Reading a binder interface on a universal stress protein, one variant at a time

The target is a nucleotide-binding universal stress protein of the UspA family, from Desulfofustis; the sequence shown may be one domain of it. Proteins of this family are widespread in bacteria and are associated with survival under stress.

Target sequence: MVEVKKILACIDLSDYSEEVLDYAITLARMFRAEVVIINVINKREIDAISMAGQHYPELVNVATYMQRTKADRRSRIETLLDSVFAGNGIGIAIRIQAGVPFEEILLAINEEKVDLVVLGNKGRTNLARTLLGSHAEKVFRHSPVPVLNVRNRQKFAAAAERRSR

The site is built mainly from a helical stretch, Lys43 to His55, and the loop that follows, Tyr56 to Val60, with Tyr65 and Arg68 on a nearby helix. It mixes three kinds of surface. Ala48, Ile49, Met51 and Ala52 are apolar; His55 and Tyr56 offer both aromatic surface and hydrogen bonds; Arg44, Glu45, Asp47 and Arg68 carry charge.

The binder is a 64-residue miniprotein with five strands.

Starting binder sequence: MSLLDKKMRTELVKAEYEGEEVDAILMIPENGDEPIEVVIFINGEAKLVERKEIKVIEFLGEKR

Predicted complex (target, then binder):
Amino acid sequence: MVEVKKILACIDLSDYSEEVLDYAITLARMFRAEVVIINVINKREIDAISMAGQHYPELVNVATYMQRTKADRRSRIETLLDSVFAGNGIGIAIRIQAGVPFEEILLAINEEKVDLVVLGNKGRTNLARTLLGSHAEKVFRHSPVPVLNVRNRQKFAAAAERRSR
Amino acid sequence: MSLLDKKMRTELVKAEYEGEEVDAILMIPENGDEPIEVVIFINGEAKLVERKEIKVIEFLGEKR
């Protein structure tokens, strides 16, 4: 019998994030599982800010940027939780990481001993015409546990309607 | 290869982002390619956005 005790919800604060969290919490209630929310500050963003800080140290302090960004992302996730999560009895932890998104997600799966991953079909910068976002695809290919890919219902339904003929 | 490994110059500009005037840093490779992403400063905080989301208004300076 498959037991789900810990669910990893991958939240990038995109249009998908509310649905990802809603699915993760709904499943956690059903399984009586804990939820770990992961948000990743992309290494590309960190590298860009670091370059800016090297050239304009009076405008950019990388440590201050990181501290503020982590606090902001935590606050936005907490606000999102308030909109989705009305009850209690579910342990929820928030994990803000910096790095390459799919790598940090895969690390969190192992470190947190996650049984199920919930992630969005695409992120903020993924092209609309691709089936899966690049980080979602890599997590799907490399995850040692099942991955639930949350799709945009309106966009998917429109595409399915055109194909159903 | 990261942005920190590349030989880059930066331009500090005034730009328009979502109808507001902001300071921005363009990170330009030595080969002259158009930057894909830029750092803007809005509400006293740095934010990374795509080059296409801003319109440069005024050149303020550059560094290498």
């Amino acid at each position: 019998m498959v037991e789900v005790k810990k669910i990893l919800a991958c939240i990038d604060l995109s249009d998908y994030s509310e649905e990802v969290l809603d699915y993760a919490i709904t499943l956690a209630r059903m399984f009586r599982a804990e939820v770990v929310i992961i948000n990743v500050i992309n290494k590309r963003e960190i590298d860009a800010i670091s370059m800016a800080g090297q050239h304009y140290p009076e405008l950019v302090n990388v440590a201050t940027y990181m501290q503020r960004t982590k606090a902001d992302r935590r606050s936005r996730i907490e606000t999102l939780l308030d909109s989705v999560f009305a009850g209690n009895g579910i342990g929820i932890a928030i994990r803000i990481q910096a790095g390459v998104p799919f790598e940090e997600i895969l690390l969190a799966i192992n470190e947190e001993k996650v049984d199920l991953v919930v992630l969005g079909n695409k992120g903020r910068t993924n092209l609309a015409r691709t089936l899966l976002g690049s980080h979602a695809e890599k997590v799907f290919r490399h995850s040692p546990v099942p991955v639930l890919n949350v799709r945009n219902r309106q966009k998917f339904a429109a595409a399915a309607e055109r194909r159903s003929r | 290869m990261s942005l920190l490994d590349k030989k880059m110059r930066t331009e500090l500009v005034k730009a328009e982002y979502e109808g507001e005037e902001v300071d921005a840093i363009l990170m330009i490779p030595e080969n002259g390619d158009e930057p894909i992403e830029v750092v803007i400063f809005i509400n006293g905080e740095a934010k990374l956005v795509e080059r296409k989301e801003i319109k440069v208004i005024e050149f303020l300076g550059e560094k290498r």

In the starting model, Met8, Ile25, Met27 and Val39 of the binder cover the apolar helix. Thr10 and Lys63 hydrogen-bond at His55 and Tyr56, and Glu37 forms a salt bridge with Arg44. Both the structures and the effects described here are computed, by predicting each complex and judging its interface, not measured. Each variant below alters the running best, which at first is this starting design.

Does Leu3Arg/Leu12Phe leave binding unchanged? No, predicted binding goes down, and the running best stays as it was. In the starting design, Leu3, in a loop, rests against target Ala48, while Leu12, on the first strand, covers Tyr56 and Leu59 and makes a backbone hydrogen bond to Tyr56. The variant has no reliably placed interface, so its new contacts cannot be read. One plausible factor is the charge that Arg3 brings to an apolar spot, but the two substitutions are not separated.

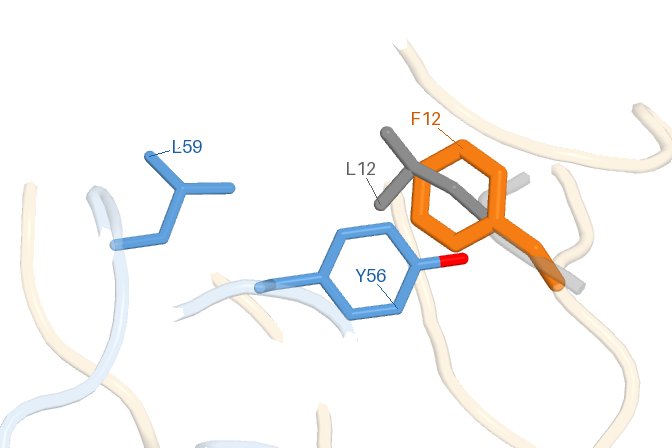
Close-up of Leu12Phe, with the old side chain gray, the new one orange, and target residues Tyr56 and Leu59 blue. The close-ups each come from a single predicted structure, whose polar contacts are dashed; only those that persist from model to model count as bonds in the text.

Assess whether Phe41Val/Ile57Leu damages binding to the target. It doesn't; predicted binding improves by a large margin, and both substitutions are carried forward. Phe41, on the third strand, covers target Leu59 and Val60, and Val41 only grazes them. Nearby, Val39 gains contact with Ala52 and Ala46 gains contact with Val60, although Leu12 loses its backbone hydrogen bond to Tyr56. Residue 57 has no steady target contact before or after. A smaller side chain at 41 may let its neighbors sit closer, though this is an inference.

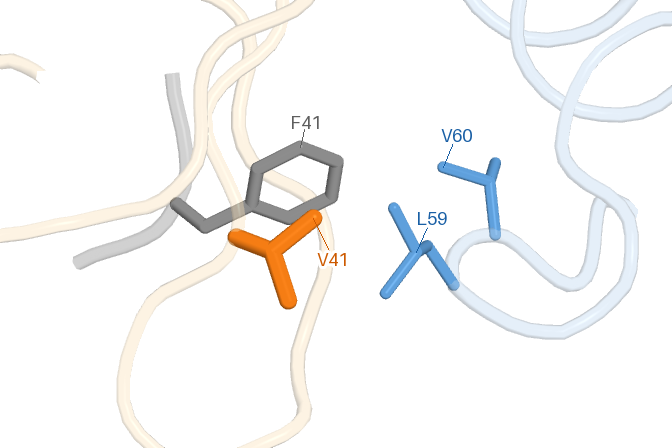
Close-up of Phe41Val beside target residues Leu59 and Val60.

What is the net effect on binding when the running best is altered to give the Glu62Met/Lys63Ile variant? A net loss in predicted binding, so neither substitution is kept. Both residues are on the fifth strand. Lys63 hydrogen-bonds to the backbone of target His55 and lies against His55 and Tyr56; Ile63 keeps the packing but cannot make that side-chain hydrogen bond. Its loss probably contributes. Residue 62 touches Tyr56 only lightly in either form.

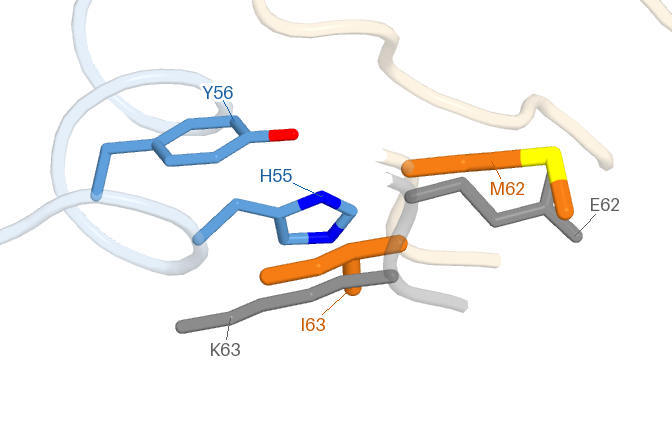
Close-up of Lys63Ile and Glu62Met beside target residues His55 and Tyr56.

If you tried Ile36Leu/Val41Phe in the binder, what outcome for binding would you anticipate? A large decline, according to the prediction, and the running best is retained. Phe41 regains its broad contact with target Leu59 and Val60, yet Ala46 loses its own contact with Val60. This fits the idea that a bulky ring at 41 crowds its surroundings. Ile36, also on the third strand, gives up only a slight touch on Leu127, but its share in the result is not isolated.

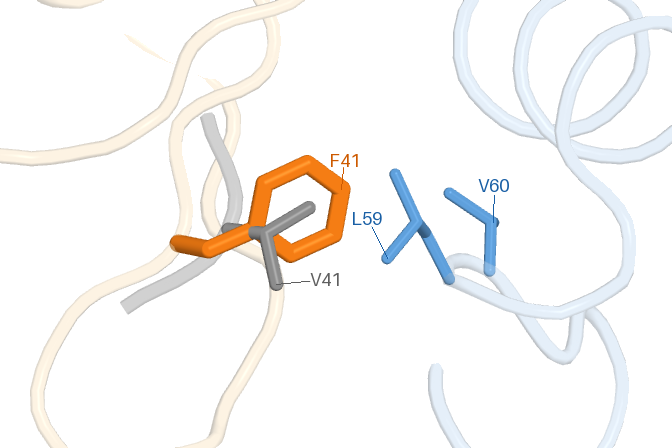
Close-up of Val41Phe beside target residues Leu59 and Val60.

Does Glu37Met/Lys52Glu/Glu62Val leave binding unchanged? No, predicted binding goes down, and the three substitutions are dropped. Glu37, on the third strand, pairs its negative charge with target Arg44 and also touches Leu127. Met37 still lies against Arg44 and reaches Ala48, but an uncharged side chain cannot form the salt bridge, which is a likely part of the loss. Residue 52, in a loop, has no steady target contact, and residue 62 stays at the edge of Tyr56.

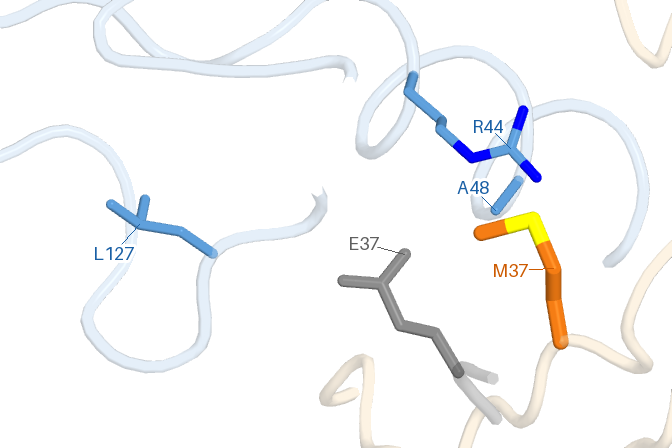
Close-up of Glu37Met with target residues Arg44, Ala48 and Leu127.

Assess whether Thr10Ser/Glu62Asp/Lys63Glu damages binding to the target. It does; predicted binding suffers, and the running best is unchanged. Ser10, on the first strand, keeps the hydrogen bonds and packing that Thr10 has with target His55 and Tyr56. Glu63, by contrast, loses the hydrogen bond to the His55 backbone and most of the contact Lys63 had. Met27 also moves from Ala48 toward His55. The contacts point to residue 63 as the likelier weak spot, without proving it; Asp62, like Glu62, barely meets Tyr56.

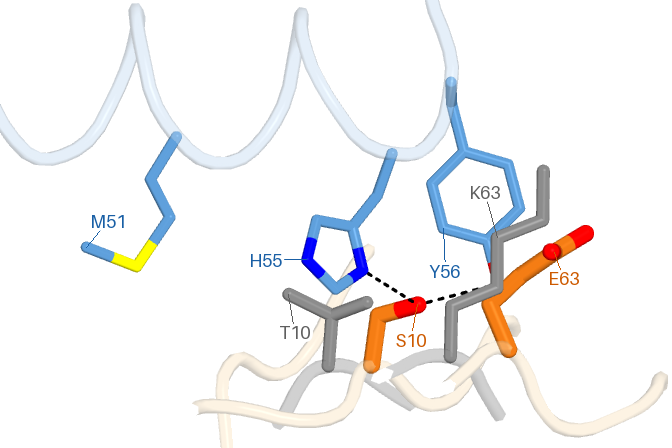
Close-up of Thr10Ser and Lys63Glu near target residues Met51, His55 and Tyr56.

What is the net effect on binding when the running best is altered to give the Thr10Val/Val41Tyr/Glu50Val variant? A net loss in predicted binding, and nothing is carried forward. Val10 covers target Met51, His55 and Tyr56 but, lacking a polar group, gives up the side-chain hydrogen bonding available to Thr10. Tyr41 leans on Leu59, and Val50, in a loop, no longer reaches Asn126 and Leu127 as Glu50 does. The missing polar contacts at 10 may matter, but three substitutions share the result.

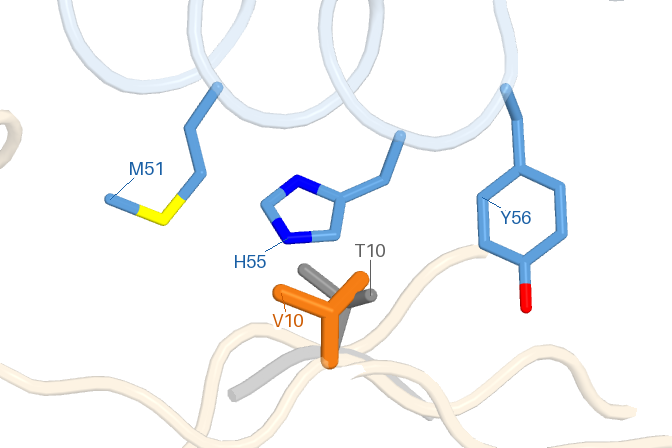
Close-up of Thr10Val with target residues Met51, His55 and Tyr56.

If you tried Asp23Asn/Ile25Lys/Glu37Lys in the binder, what outcome for binding would you anticipate? A large decline in the prediction, so the running best stands. Ile25, on the second strand, covers target Ala52 and Tyr56, and Glu37 holds Arg44 by a salt bridge; Asp23 only brushes Leu59. The variant's interface is not placed reliably enough to read new contacts. Lys37 would set positive charge against positive Arg44, a plausible source of trouble, but not one isolated here.

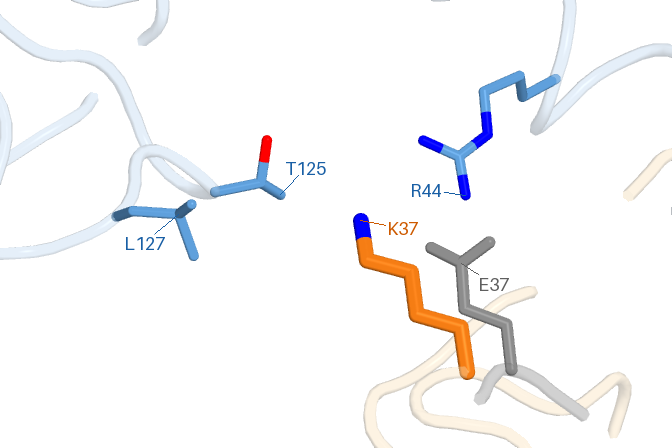
Close-up of Glu37Lys with target residues Arg44, Thr125 and Leu127.

Does Leu48Gln/Lys52Ser leave binding unchanged? Yes, predicted binding is about unchanged, and the running best stays in place. Leu48, on the fourth strand, lies against target Glu45, and Gln48 keeps that contact. Residue 52 has no steady contact with the target as either Lys or Ser. A polar side chain is probably acceptable at 48 because its neighbor there, Glu45, is itself charged.

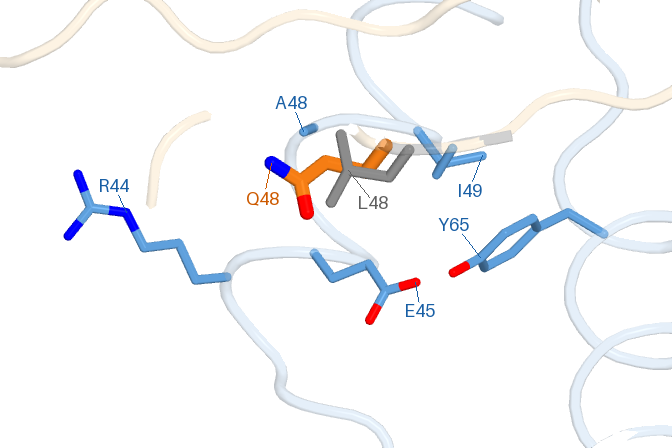
Close-up of Leu48Gln among target residues Arg44, Glu45, Ala48, Ile49 and Tyr65.

Assess whether Lys6Leu/Ile36Arg damages binding to the target. It doesn't; predicted binding is roughly stable, and the running best is kept without these substitutions. Lys6, in a loop, only skims target Met51, and Ile36 only skims Leu127. Leu6 and Arg36 make no steady target contact. With so little interface at stake, even large changes in polarity seem to cost little.

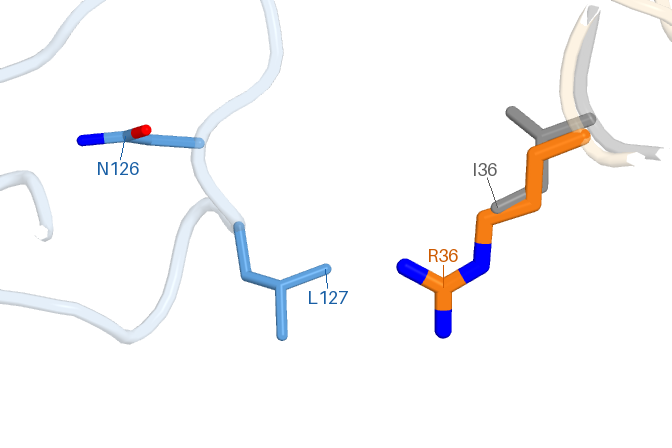
Close-up of Ile36Arg with target residues Asn126 and Leu127.

What is the net effect on binding when the running best is altered to give the Leu12Tyr/Ile25Gln variant? A large net loss in predicted binding, and both substitutions are set aside. Leu12 and Ile25 together cover target Tyr56, with Leu12 reaching Leu59 and Ile25 reaching Ala52. Tyr12 and Gln25 only brush Leu59, and the whole binder shifts. Met8 picks up contacts with His55 and Tyr56, while Thr10 loses its hydrogen bonds to both. Polar Gln25 probably suits this apolar patch poorly, but Tyr12 may contribute as well.

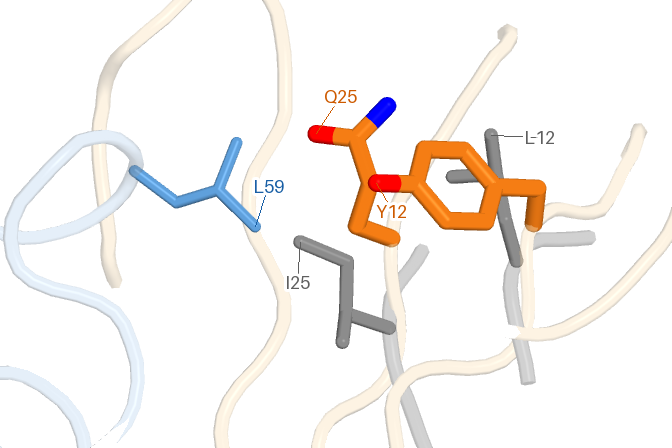
Close-up of Ile25Gln and Leu12Tyr with target residue Leu59, the old binder laid onto the new pose.

If you tried Ile25Lys/Glu45Gly/Ala46Ser in the binder, what outcome for binding would you anticipate? A large decline is predicted, and the running best does not change. Ile25 covers target Ala52 and Tyr56. On the fourth strand, Glu45 forms a salt bridge with Arg68 and Ala46 rests against Val60. Gly45 has no side chain with which to keep that salt bridge, and Lys25 brings charge to an apolar patch. Either could hurt, but the variant's own contacts are too uncertain to say which.

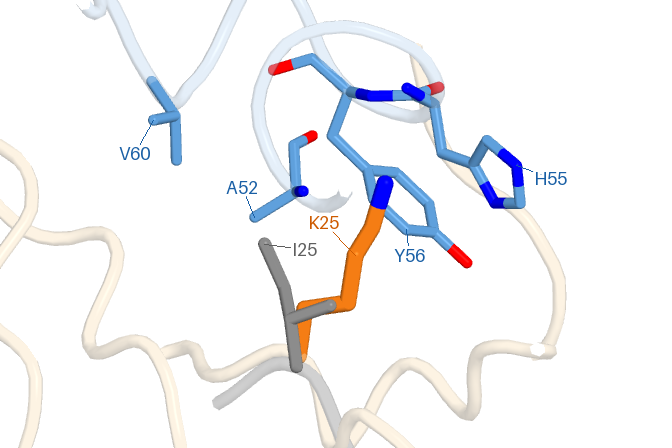
Close-up of Ile25Lys near target residues Ala52, His55, Tyr56 and Val60, the variant laid onto the earlier design's pose.

Does Ile36Val/Glu37Ala/Val39Glu leave binding unchanged? No, predicted binding goes down sharply, and all three substitutions are discarded. Val39, on the third strand, sits against target Ile49 and Ala52, where a charged Glu is a poor match. Ala37 is also too short and uncharged to hold Arg44 as Glu37 does. Both are reasonable suspects, but the variant's interface is not confidently placed, and the substitutions were made together.

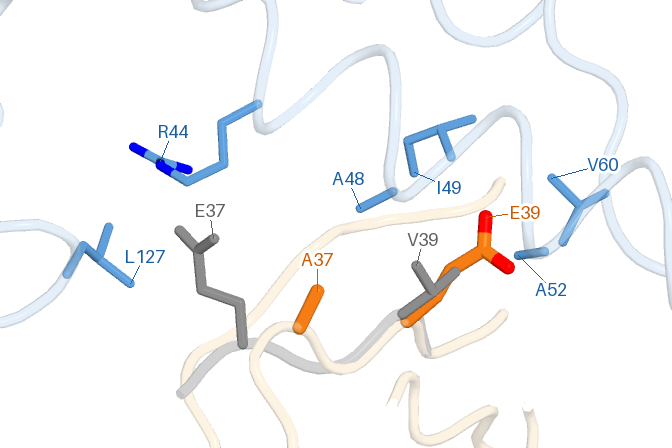
Close-up of Val39Glu and Glu37Ala near target residues Arg44, Ala48, Ile49, Ala52, Val60 and Leu127, the variant laid onto the earlier design's pose.

Assess whether Lys6Arg/Glu11Val/Asn31Asp damages binding to the target. It doesn't; predicted binding improves, and all three substitutions join the running best. Their own contacts hardly explain this. Arg6 loses a faint touch on target Met51, Val11 on the first strand grazes Tyr56 just as Glu11 did, and residue 31, in a loop, has no steady contact. The gains appear elsewhere: Ser2 hydrogen-bonds to Asp47, and Leu3 and Thr10 reach Met51. How the substitutions lead to them remains unclear.

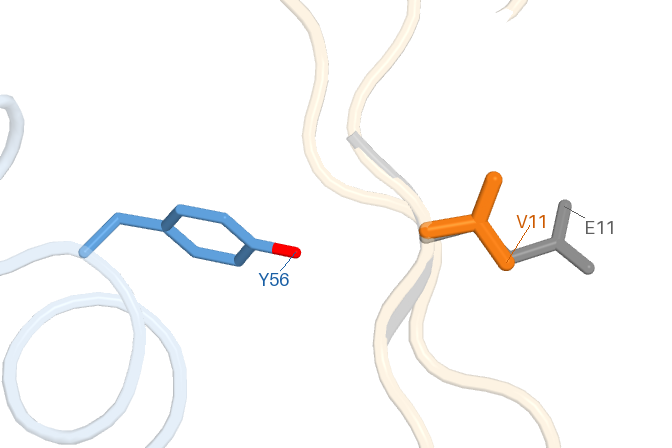
Close-up of Glu11Val beside target residue Tyr56.

What is the net effect on binding when the running best is altered to give the Leu4Ala/Met27Glu/Val41Leu variant? A large net loss in predicted binding, and the running best remains. Met27, on the second strand, covers target Ala48, Met51 and Ala52; Glu27 keeps only Met51 and adds a hydrogen bond to the Ala52 backbone. Ala4 loses contact with Asp47, Leu41 packs against Leu59, and the contacts of Ser2 with Asp47 and of Leu3 with Ala48 and Met51 disappear. Charge at 27 is a likely but unisolated problem in such apolar surroundings.

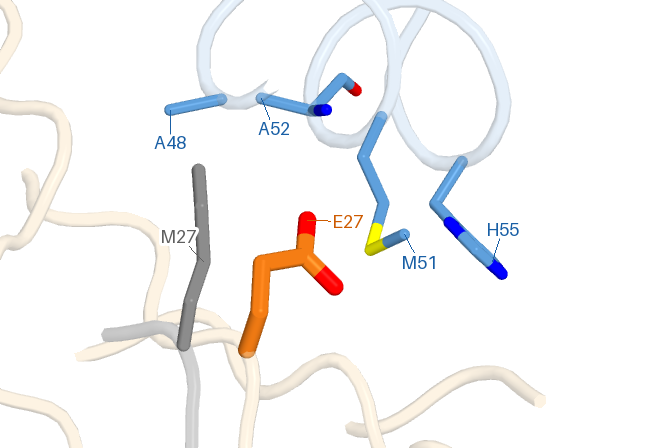
Close-up of Met27Glu among target residues Ala48, Met51, Ala52 and His55.

If you tried Leu4Thr/Glu37Tyr/Glu45Met in the binder, what outcome for binding would you anticipate? A decline is predicted, so these substitutions are not adopted. Tyr37 still hydrogen-bonds to target Arg44 and covers Ala48, and Met45 lies along Arg68 and Thr69, but both salt bridges are gone. Thr4 loses Leu4's contact with Asp47, and Ser2 loses its hydrogen bond there. Several new contacts form elsewhere, including Ala46 with Ile49. They evidently do not compensate, perhaps because two charge pairs are missing.

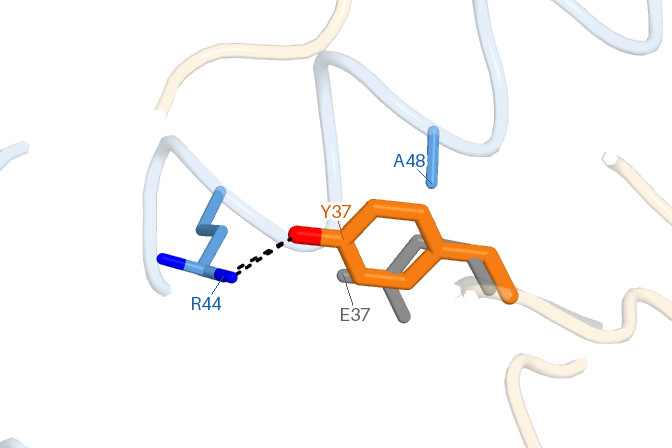
Close-up of Glu37Tyr with target residues Arg44 and Ala48.

Does Thr10Asn/Lys63Leu leave binding unchanged? No, predicted binding goes down by a large margin, and the running best is kept. Thr10 and Lys63 serve the same corner of the target: both hydrogen-bond at His55, and both pack on His55 and Tyr56. Leu63 cannot supply the side-chain hydrogen bond of Lys63, which may be part of the loss. Asn10 remains polar, so loss of polarity cannot be the explanation there, and no reliable new contacts are available to settle it.

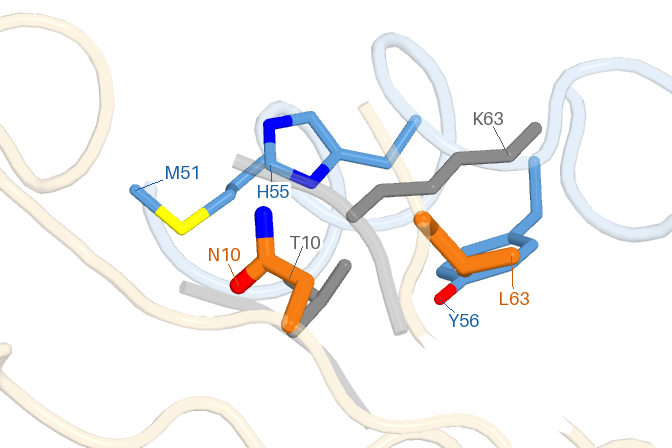
Close-up of Thr10Asn and Lys63Leu near target residues Met51, His55 and Tyr56, the variant laid onto the earlier design's pose.

The overall best is therefore the design carrying Phe41Val/Ile57Leu and Lys6Arg/Glu11Val/Asn31Asp, predicted to be far better than the start.

Final binder sequence: MSLLDRKMRTVLVKAEYEGEEVDAILMIPEDGDEPIEVVIVINGEAKLVERKEIKVLEFLGEKR

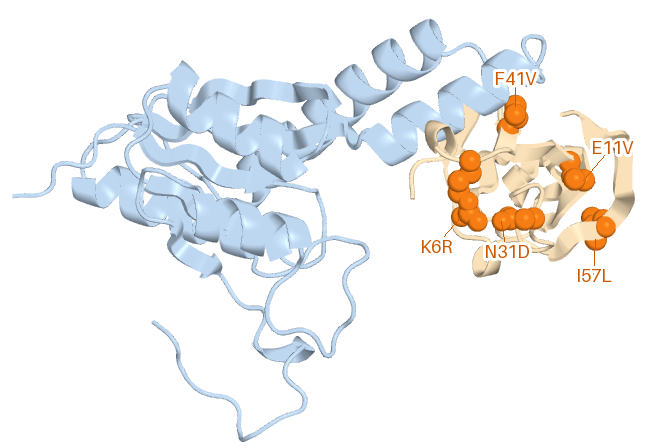
The whole final complex, with the target pale blue, the binder pale orange, and the side chains that differ from the start shown as orange spheres.

What does this target want from a binder? The predictions favor an apolar center: Met8, Ile25, Met27 and Val39 against Ala48, Ile49, Met51, Ala52 and Tyr56 of the target. Lys or Gln at 25, and Glu at 27 or 39, appear only in variants predicted to be far worse, though always with other substitutions. Leu12 also looks worth keeping, since Phe and Tyr there both accompany losses.

Around that center, the predictions favor matched polar contacts. Keep Glu37 for Arg44 and Glu45 for Arg68; every replacement tried at either position belongs to a losing variant. Keep Lys63, whose side chain reaches the His55 backbone, and Thr10, which serves His55 and Tyr56, although Ser preserves Thr10's contacts and its own effect is unresolved.

At 41, compact Val is favored over Phe, Tyr and Leu, so more contact is not automatically better. Leu4 may help near Asp47, but neither Ala nor Thr was tested there alone. Position 48 tolerates Gln, and positions 6 and 36 have little target contact, leaving more freedom there. Above all, avoid placing unpaired charge over the apolar helix or trading away a salt bridge for packing alone.